Mutating a nanobody against a thiamine-binding protein domain

The target is a thiamine-binding protein domain-containing protein from Chromatiaceae. Its site is a mostly helical surface with an adjoining loop.

Target sequence: MSVILDLTIFPTDQGSSFSRFVAPVIAMIRDSGFEHQLSPMGTQVETDTLPEALAIIERANAILDGFGAERVYVVAKFDIRPGASGRLTGKLDSVRRRLDAPTADQP

Starting nanobody sequence: QLQLVESGGGLVQAGGSLRLSCTASGSSSLWGWFRQGPGKEREFVAYIDLKYGEIYYADSVKGRFTISRDNAKNTLYLQMNSLKSEDTAVYYCAARESSDGYSYRVWGKGTRVTVSS

Folding the sequences together gives this model.
């Protein structure tokens, strides 16, 4: 099973120290070994199961809580496909191929 | 109700060492140390996540401070080495009660650390 999680998470009560809290969350995702991609608005992670994706969210919140966040904002989107794998990289490659192809008569 | 009691604060010269202790009256998770210096806001020092086994430090204390735990005594420690005058603060222990999986963060009363030059 392939689960793509698009995660936006940050403390709302920590002011200008935003990056100090986000970096440990990104490090946790990197160290998890799951395929992931950073973006300005969040982080995409591919897991093999839904519980693994939910654990990423729980760990992210625990990190912010441990740093003393009193309020945390979370937006999570899921794309779940039974019987699939490697979709995070595959989705980007498919789009790149279409952008690099000749115009109009490609599928 | 979870209660936290800190001890081990005191006066110490710069370059010295001190160990703080925090004893909990019940089950807890996400143990941590915070501090508040004169005229400053409370700031994070270190924490340990018991569920995932992860330890984090503030950049200002990395390599000088070590957080650890004794499960049998239900006690959290903060070993503070190479102390600097900027480490002068009231140190607070904090934790979440783990009995129902959801609770408020609980704070101890604090223990004062003064680092003289």
């Amino acid at each position: 099973m392939s689960v793509i999680l698009d995660l936006t998470i940050f403390p709302t009560d920590q002011g200008s120290s935003f990056s100090r809290f986000v970096a440990p969350v990104i490090a946790m995702i990197r160290d998890s070994g799951f395929e992931h991609q950073l973006s300005p608005m969040g982080t995409q992670v591919e897991t093999d199961t839904l519980p693994e994706a939910l654990a990423i969210i729980e760990r992210a919140n625990a990190i912010l809580d441990g740093f003393g966040a009193e309020r945390v904002y979370v937006v999570a989107k899921f794309d779940i496909r039974p019987g699939a794998s490697g979709r995070l990289t595959g989705k980007l490659d498919s789009v790149r191929r279409r952008l690099d192809a000749p115009t109009a008569d490609q599928p | 109700q979870l209660q936290l009691v800190e001890s081990g604060g005191g006066l110490v010269q710069a370059g010295g060492s001190l160990r703080l202790s925090c004893t909990a009256s019940g089950s807890s998770s996400l143990w941590g140390w915070f501090r508040q210096g004169p005229g400053k806001e409370r700031e994070f020092v270190a924490y340990i996540d018991l569920k995932y086994g992860e330890i984090y430090y503030a950049d200002s204390v990395k390599g000088r401070f070590t957080i650890s735990r004794d499960n049998a005594k239900n006690t959290l420690y903060l070993q503070m080495n190479s102390l600097k005058s900027e480490d002068t603060a009231v140190y607070y222990c904090a934790a979440r009660e783990s009995s129902d999986g959801y609770s408020y963060r609980v704070w101890g009363k604090g223990t004062r650390v003064t680092v003289s030059s």

The helical part of the target site offers charged Glu58, Arg59 and Asp65 beside a nonpolar patch of Pro24, Ala62, Ile63, Gly66 and Phe67. The loop adds Gly68, Ala69 and Glu70. Numbering runs sequentially along each chain and follows no antibody scheme.

All structures and outcomes here are computational predictions, not experimental observations. Each step mutates the parent, meaning the best binder design so far, and mutations carry forward only when the variant ranks higher.

1. Problem: How does the pair p.Tyr52Val and p.Glu54Asp compare with the starting design? Solution: It ranks lower. In the parent, binder Tyr52 hydrogen-bonds to target Glu58 and rests against Glu58 and Arg59, while binder Glu54 forms a salt bridge with that arginine. The variant cannot be placed reliably, and this step cannot separate the two mutations.

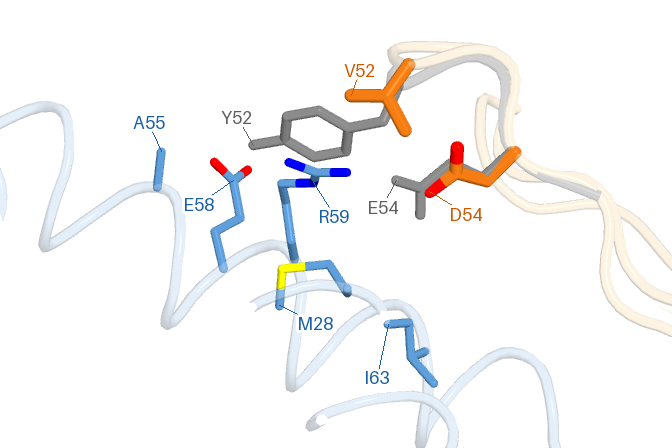
Mutations p.Tyr52Val and p.Glu54Asp are overlaid on the parent's pose, with old side chains gray, new ones orange, and target residues, including Glu58 and Arg59, blue. Dashes in these pictures mark polar contacts in a single prediction; only those that persist from model to model count as bonds in the text.

2. Problem: What does p.Tyr47Leu do? Solution: It is computed to be unfavorable. Binder Tyr47 lies across target Ile63, Gly66 and Phe67. Leucine may cover this patch less well than a broad ring, although there is no dependable pose to confirm that.

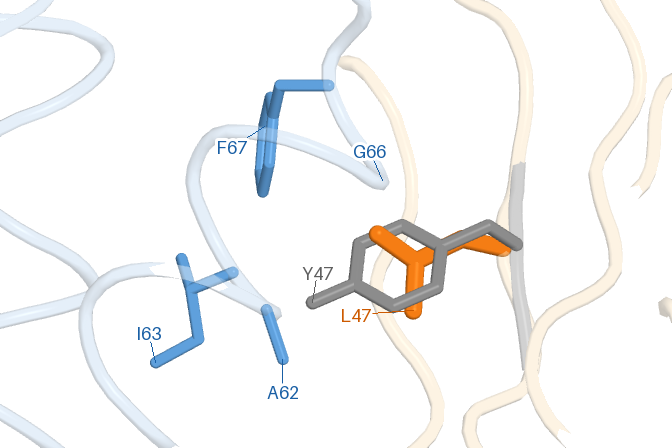
Mutation p.Tyr47Leu is overlaid on the parent's pose near target Ile63, Gly66 and Phe67.

3. Problem: Where does p.Leu30His rank? Solution: It is about level with the parent and is not kept. Binder Leu30 touches target Ala62 and Asp65. Histidine adds a hydrogen bond to Asp65 but leaves Ala62, and binder Tyr47 loses contact with target Ile63 and Phe67. The gain and losses may cancel.

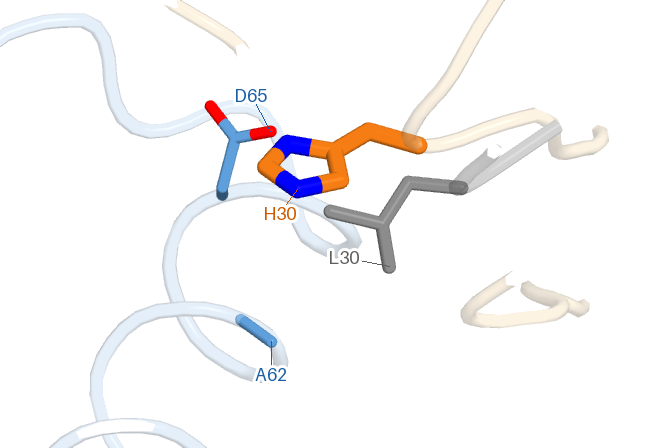
Mutation p.Leu30His is shown with target Ala62 and Asp65.

4. Problem: How does p.Arg96Asn fare? Solution: The variant ranks lower. Binder Arg96 lies against target Asp65 and forms a salt bridge with it. The new pose is uncertain, but short, neutral asparagine cannot supply that charge pairing, which is a likely cost.

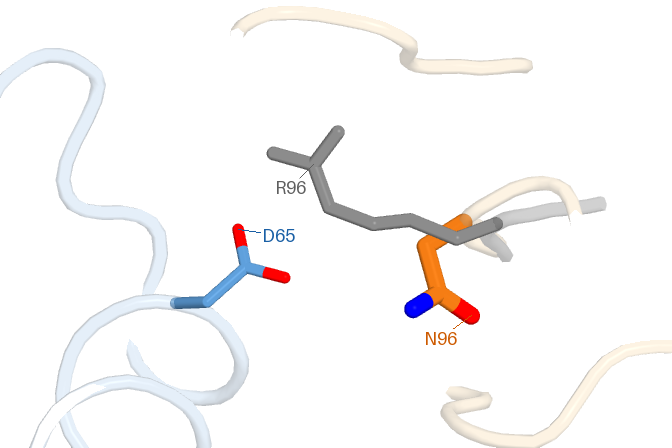
Mutation p.Arg96Asn is overlaid on the parent's pose near target Asp65.

5. Problem: What follows from combining p.Tyr52Ala and p.Arg96Tyr? Solution: The combination is computed to be unfavorable, with no reliable pose. It removes both the ring beside target Glu58 and Arg59 and a positive charge facing target Asp65. Either loss could contribute.

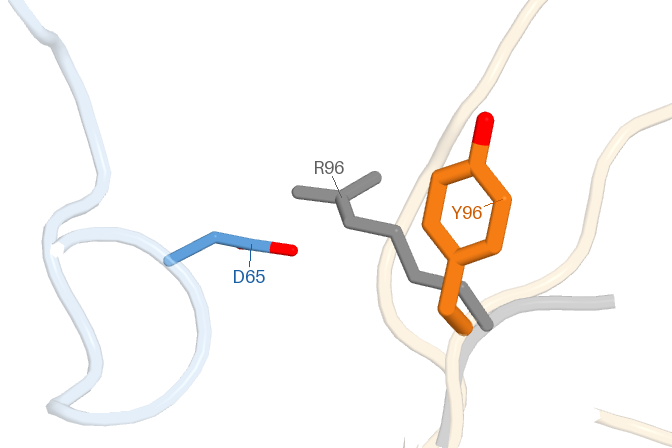
Mutation p.Arg96Tyr from this pair is overlaid on the parent's pose near target Asp65.

6. Problem: What does p.Arg96Tyr do alone? Solution: It ranks lower, and its placement is unresolved. Neither small asparagine nor bulky tyrosine substitutes for binder Arg96, suggesting that target Asp65 calls for a positive charge here.

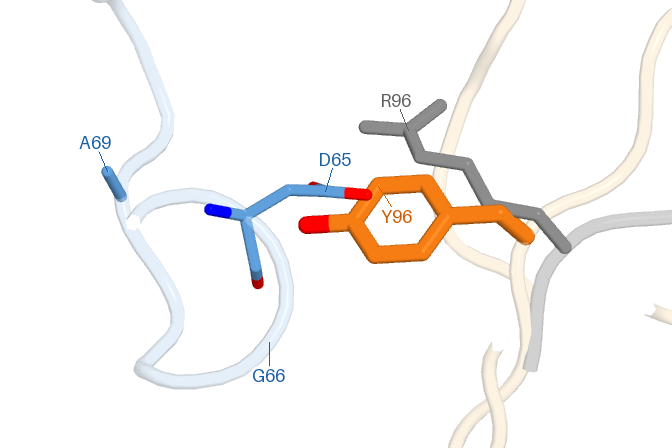
Mutation p.Arg96Tyr is overlaid on the parent's pose near target Asp65, Gly66 and Ala69.

7. Problem: How do p.Leu30Phe and p.Glu54Ala perform together? Solution: They rank lower than the parent. Phenylalanine brings nonpolar bulk to a position beside target Asp65, and alanine removes the charge that pairs with target Arg59. With two mutations and a doubtful pose, the cause stays open.

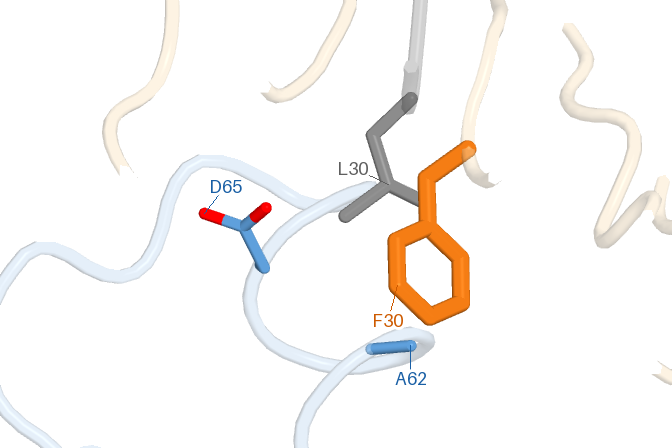
Mutation p.Leu30Phe is shown with target Ala62 and Asp65.

8. Problem: What is the effect of p.Tyr52Phe with p.Tyr102Leu? Solution: The pair is computed to be unfavorable and yields no trustworthy pose. Phenylalanine lacks the hydroxyl available for bonding to target Glu58. Binder Tyr102 has no persistent target contact, but it might support its own loop, so neither mutation can be singled out.

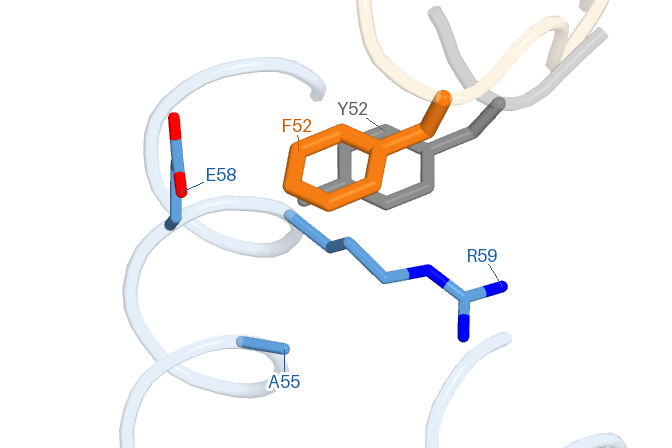
Mutation p.Tyr52Phe is shown with target Ala55, Glu58 and Arg59.

9. Problem: Where does p.Glu54Asp rank alone? Solution: It ranks higher and becomes the parent. Binder Asp54 forms a salt bridge with target Arg59 just as glutamate does, so the contacts do not explain the gain. Perhaps the shorter side chain gives up less flexibility on pairing. The result also points to valine as the liability in step 1.

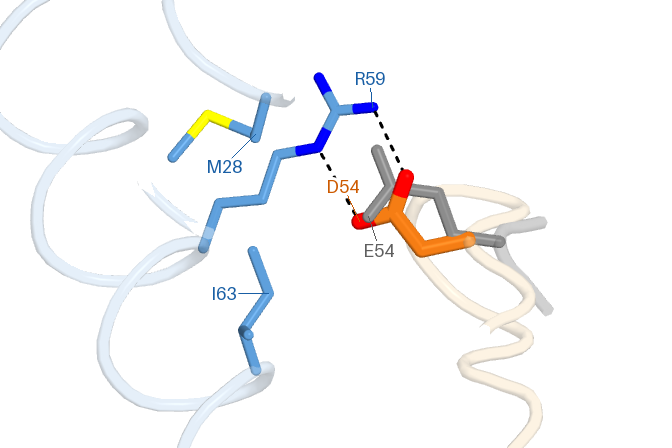
Mutation p.Glu54Asp is shown with target Met28, Arg59 and Ile63.

10. Problem: What does p.Tyr52Pro do? Solution: It ranks far lower, without a credible pose. Proline removes the aromatic surface that meets target Glu58 and Arg59, and its constrained backbone may also distort the loop bearing binder Lys51 and Asp54.

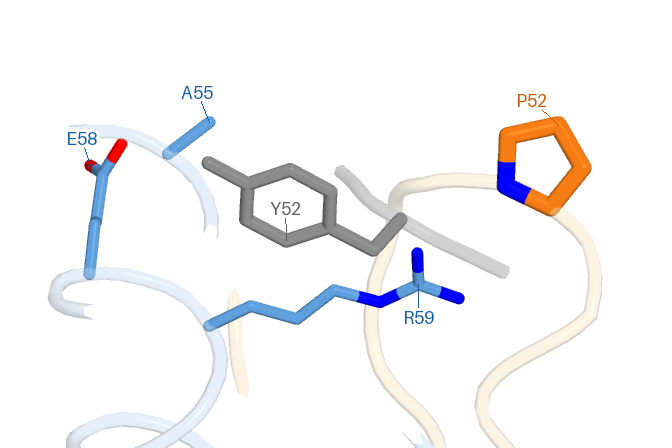
Mutation p.Tyr52Pro is overlaid on the parent's pose near target Glu58 and Arg59.

11. Problem: How does p.Tyr47Lys fare? Solution: It is computed to be strongly unfavorable. Binder Tyr47 covers target Ile63, Gly66 and Phe67, whose side chains offer no partner for a charge. Lysine is probably costly to bury there, though its placement is unknown.

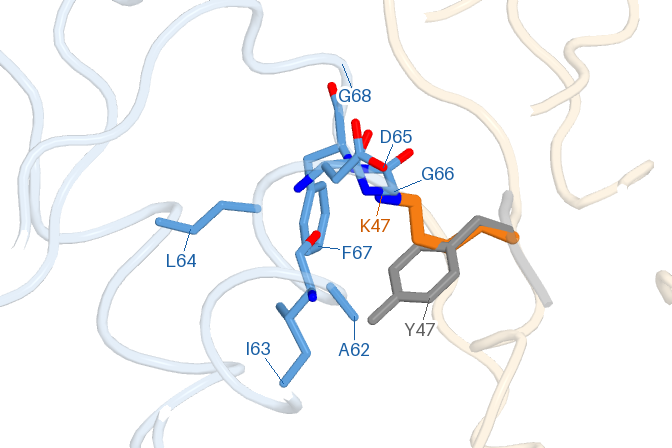
Mutation p.Tyr47Lys is overlaid on the parent's pose near target Ile63, Gly66 and Phe67.

12. Problem: What happens with p.Leu30Lys and p.Tyr47Leu? Solution: This variant ranks far lower and has no settled pose. In the parent, binder Leu30 touches target Asp65 and Gly66, and binder Tyr47 covers the nonpolar patch. Losing that ring is a plausible cause given step 2, but the lysine's share is unknown.

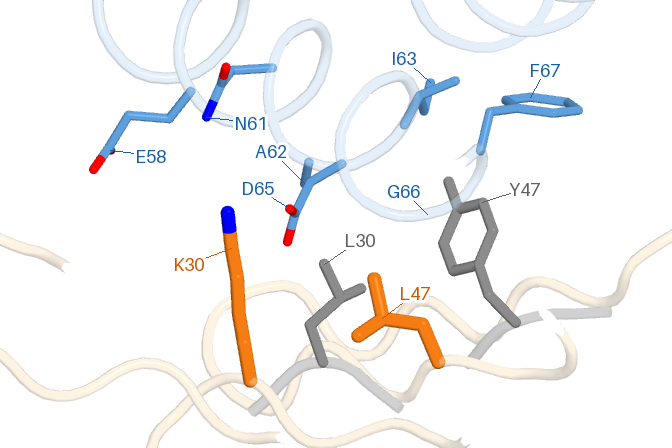
Mutations p.Leu30Lys and p.Tyr47Leu are shown with target residues including Ile63, Asp65 and Phe67.

13. Problem: How do p.Tyr47Phe and p.Tyr52Glu compare with the parent? Solution: Together they are computed to be strongly unfavorable. Binder position 47 keeps a ring but loses its hydroxyl, while position 52 trades its ring for an acid that might repel target Glu58. The pose is unreliable, and neither effect is isolated.

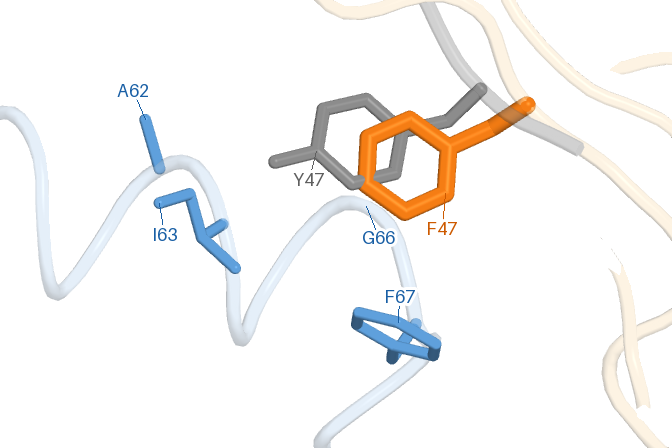
Mutation p.Tyr47Phe is shown with target Ala62, Ile63, Gly66 and Phe67.

14. Problem: What does p.Tyr52Phe do alone? Solution: The ranking is essentially unchanged, so the parent stays. Binder Phe52 loses the hydrogen bond to target Glu58, still rests against Glu58 and Arg59, and also reaches target Ala62. The ring appears to matter more than the hydroxyl.

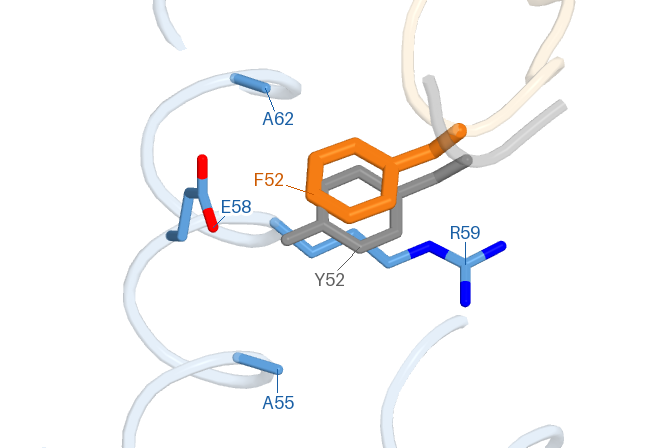
Mutation p.Tyr52Phe is shown with target Glu58, Arg59 and Ala62.

15. Problem: How does p.Leu30Arg fare? Solution: It is computed to be favorable and carries forward. Where leucine touches target Asp65 and Gly66, arginine forms a salt bridge with Asp65 and leans on Ala62. Binder Tyr47 gains a hydrogen bond to the backbone of target Ala62 but loses contact with Phe67. A long side chain with a positive tip seems suited to this border between nonpolar and acidic surface.

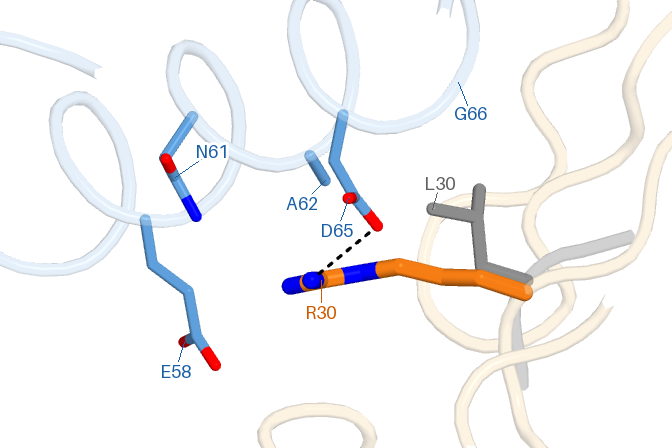
Mutation p.Leu30Arg is shown with target residues including Ala62, Asp65 and Gly66.

16. Problem: What is the effect of p.Asp54Ile? Solution: The design ranks lower. Isoleucine keeps touching target Arg59 and reaches Ile63, but the salt bridge disappears, and binder Tyr56 loses its contact with target Ile63. Nonpolar contact apparently does not repay the lost charge pair.

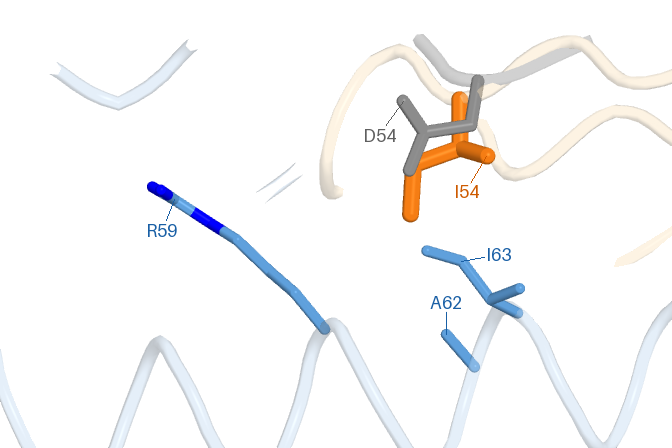
Mutation p.Asp54Ile is shown with target Arg59, Ala62 and Ile63.

17. Problem: Where does p.Tyr52Phe with p.Tyr104Thr rank? Solution: The pair ranks higher, and both are kept. Binder Phe52 again exchanges the hydrogen bond to target Glu58 for contact with Ala62, and binder Arg96 gains packing against target Asp65. Binder position 104 has no lasting target contact before or after. An indirect benefit from threonine is possible, but step 14 uses a different parent and cannot establish it.

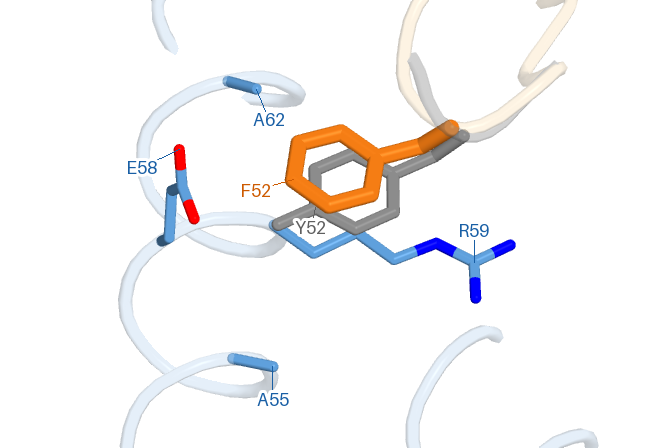
Mutation p.Tyr52Phe is shown with target Ala55, Glu58, Arg59 and Ala62.

18. Problem: What follows from combining p.Trp31Met, p.Leu50Ser and p.Tyr56His? Solution: The trio is computed to be favorable and joins the parent. Binder His56 keeps tyrosine's contacts with target Pro24 and Phe67 but not Ile63, and binder Arg96 loses its packing against target Asp65. Binder positions 31 and 50 make no consistent target contact in either design. These contacts do not account for the gain, and no single mutation can be credited.

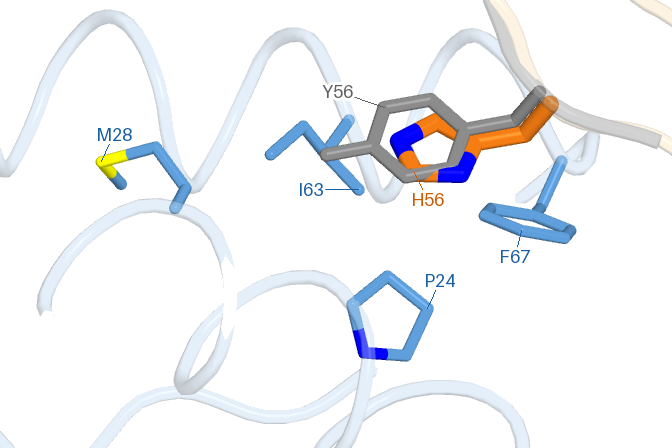
Mutation p.Tyr56His is shown with target Pro24, Met28, Ile63 and Phe67.

19. Problem: What does p.Asp100Gly do? Solution: It ranks about the same and is not kept. Neither residue at binder position 100 engages the target persistently, which may be why removing the charge matters little.

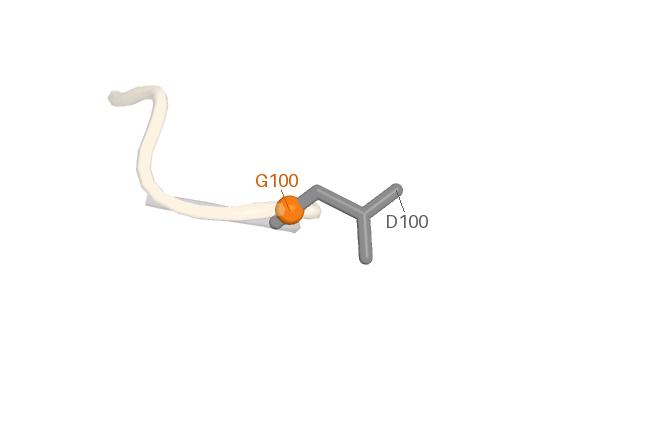
Mutation p.Asp100Gly is shown with no target residue close enough to draw.

The best design overall comes from step 18. It ranks far higher than the start and has a confidently predicted interface. It carries p.Leu30Arg, p.Trp31Met, p.Leu50Ser, p.Tyr52Phe, p.Glu54Asp, p.Tyr56His and p.Tyr104Thr.

Final nanobody sequence: QLQLVESGGGLVQAGGSLRLSCTASGSSSRMGWFRQGPGKEREFVAYIDSKFGDIHYADSVKGRFTISRDNAKNTLYLQMNSLKSEDTAVYYCAARESSDGYSTRVWGKGTRVTVSS

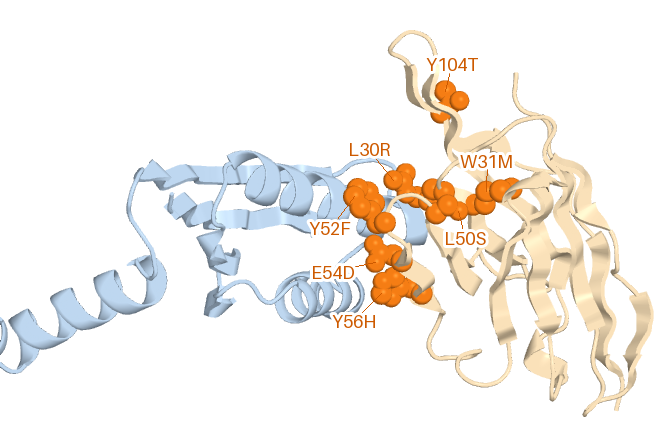
The whole final complex shows the target in pale blue and the binder in pale orange, with side chains that differ from the start as orange spheres.

The predictions favor a binder that matches the target's charges while covering its nonpolar patch with rings. Binder Arg30, Arg96 and Arg105 converge on target Asp65, and the latter two also pair with target Glu70. Binder Lys51 meets target Glu58, while target Arg59 is best served by an acid at binder position 54, with aspartate ahead of glutamate.

Binder Phe34, Phe44, Tyr47 and His56 gather around target Phe67, and binder position 52 favors an aromatic ring, with or without a hydroxyl, against target Glu58 and Arg59. Binder positions 34, 44, 51 and 105 are never mutated, so their roles rest on modelled contacts alone.

The predictions argue against giving the binder leucine or lysine at 47, a nonaromatic residue such as proline at 52, a nonpolar residue at 54, or a neutral replacement for Arg96.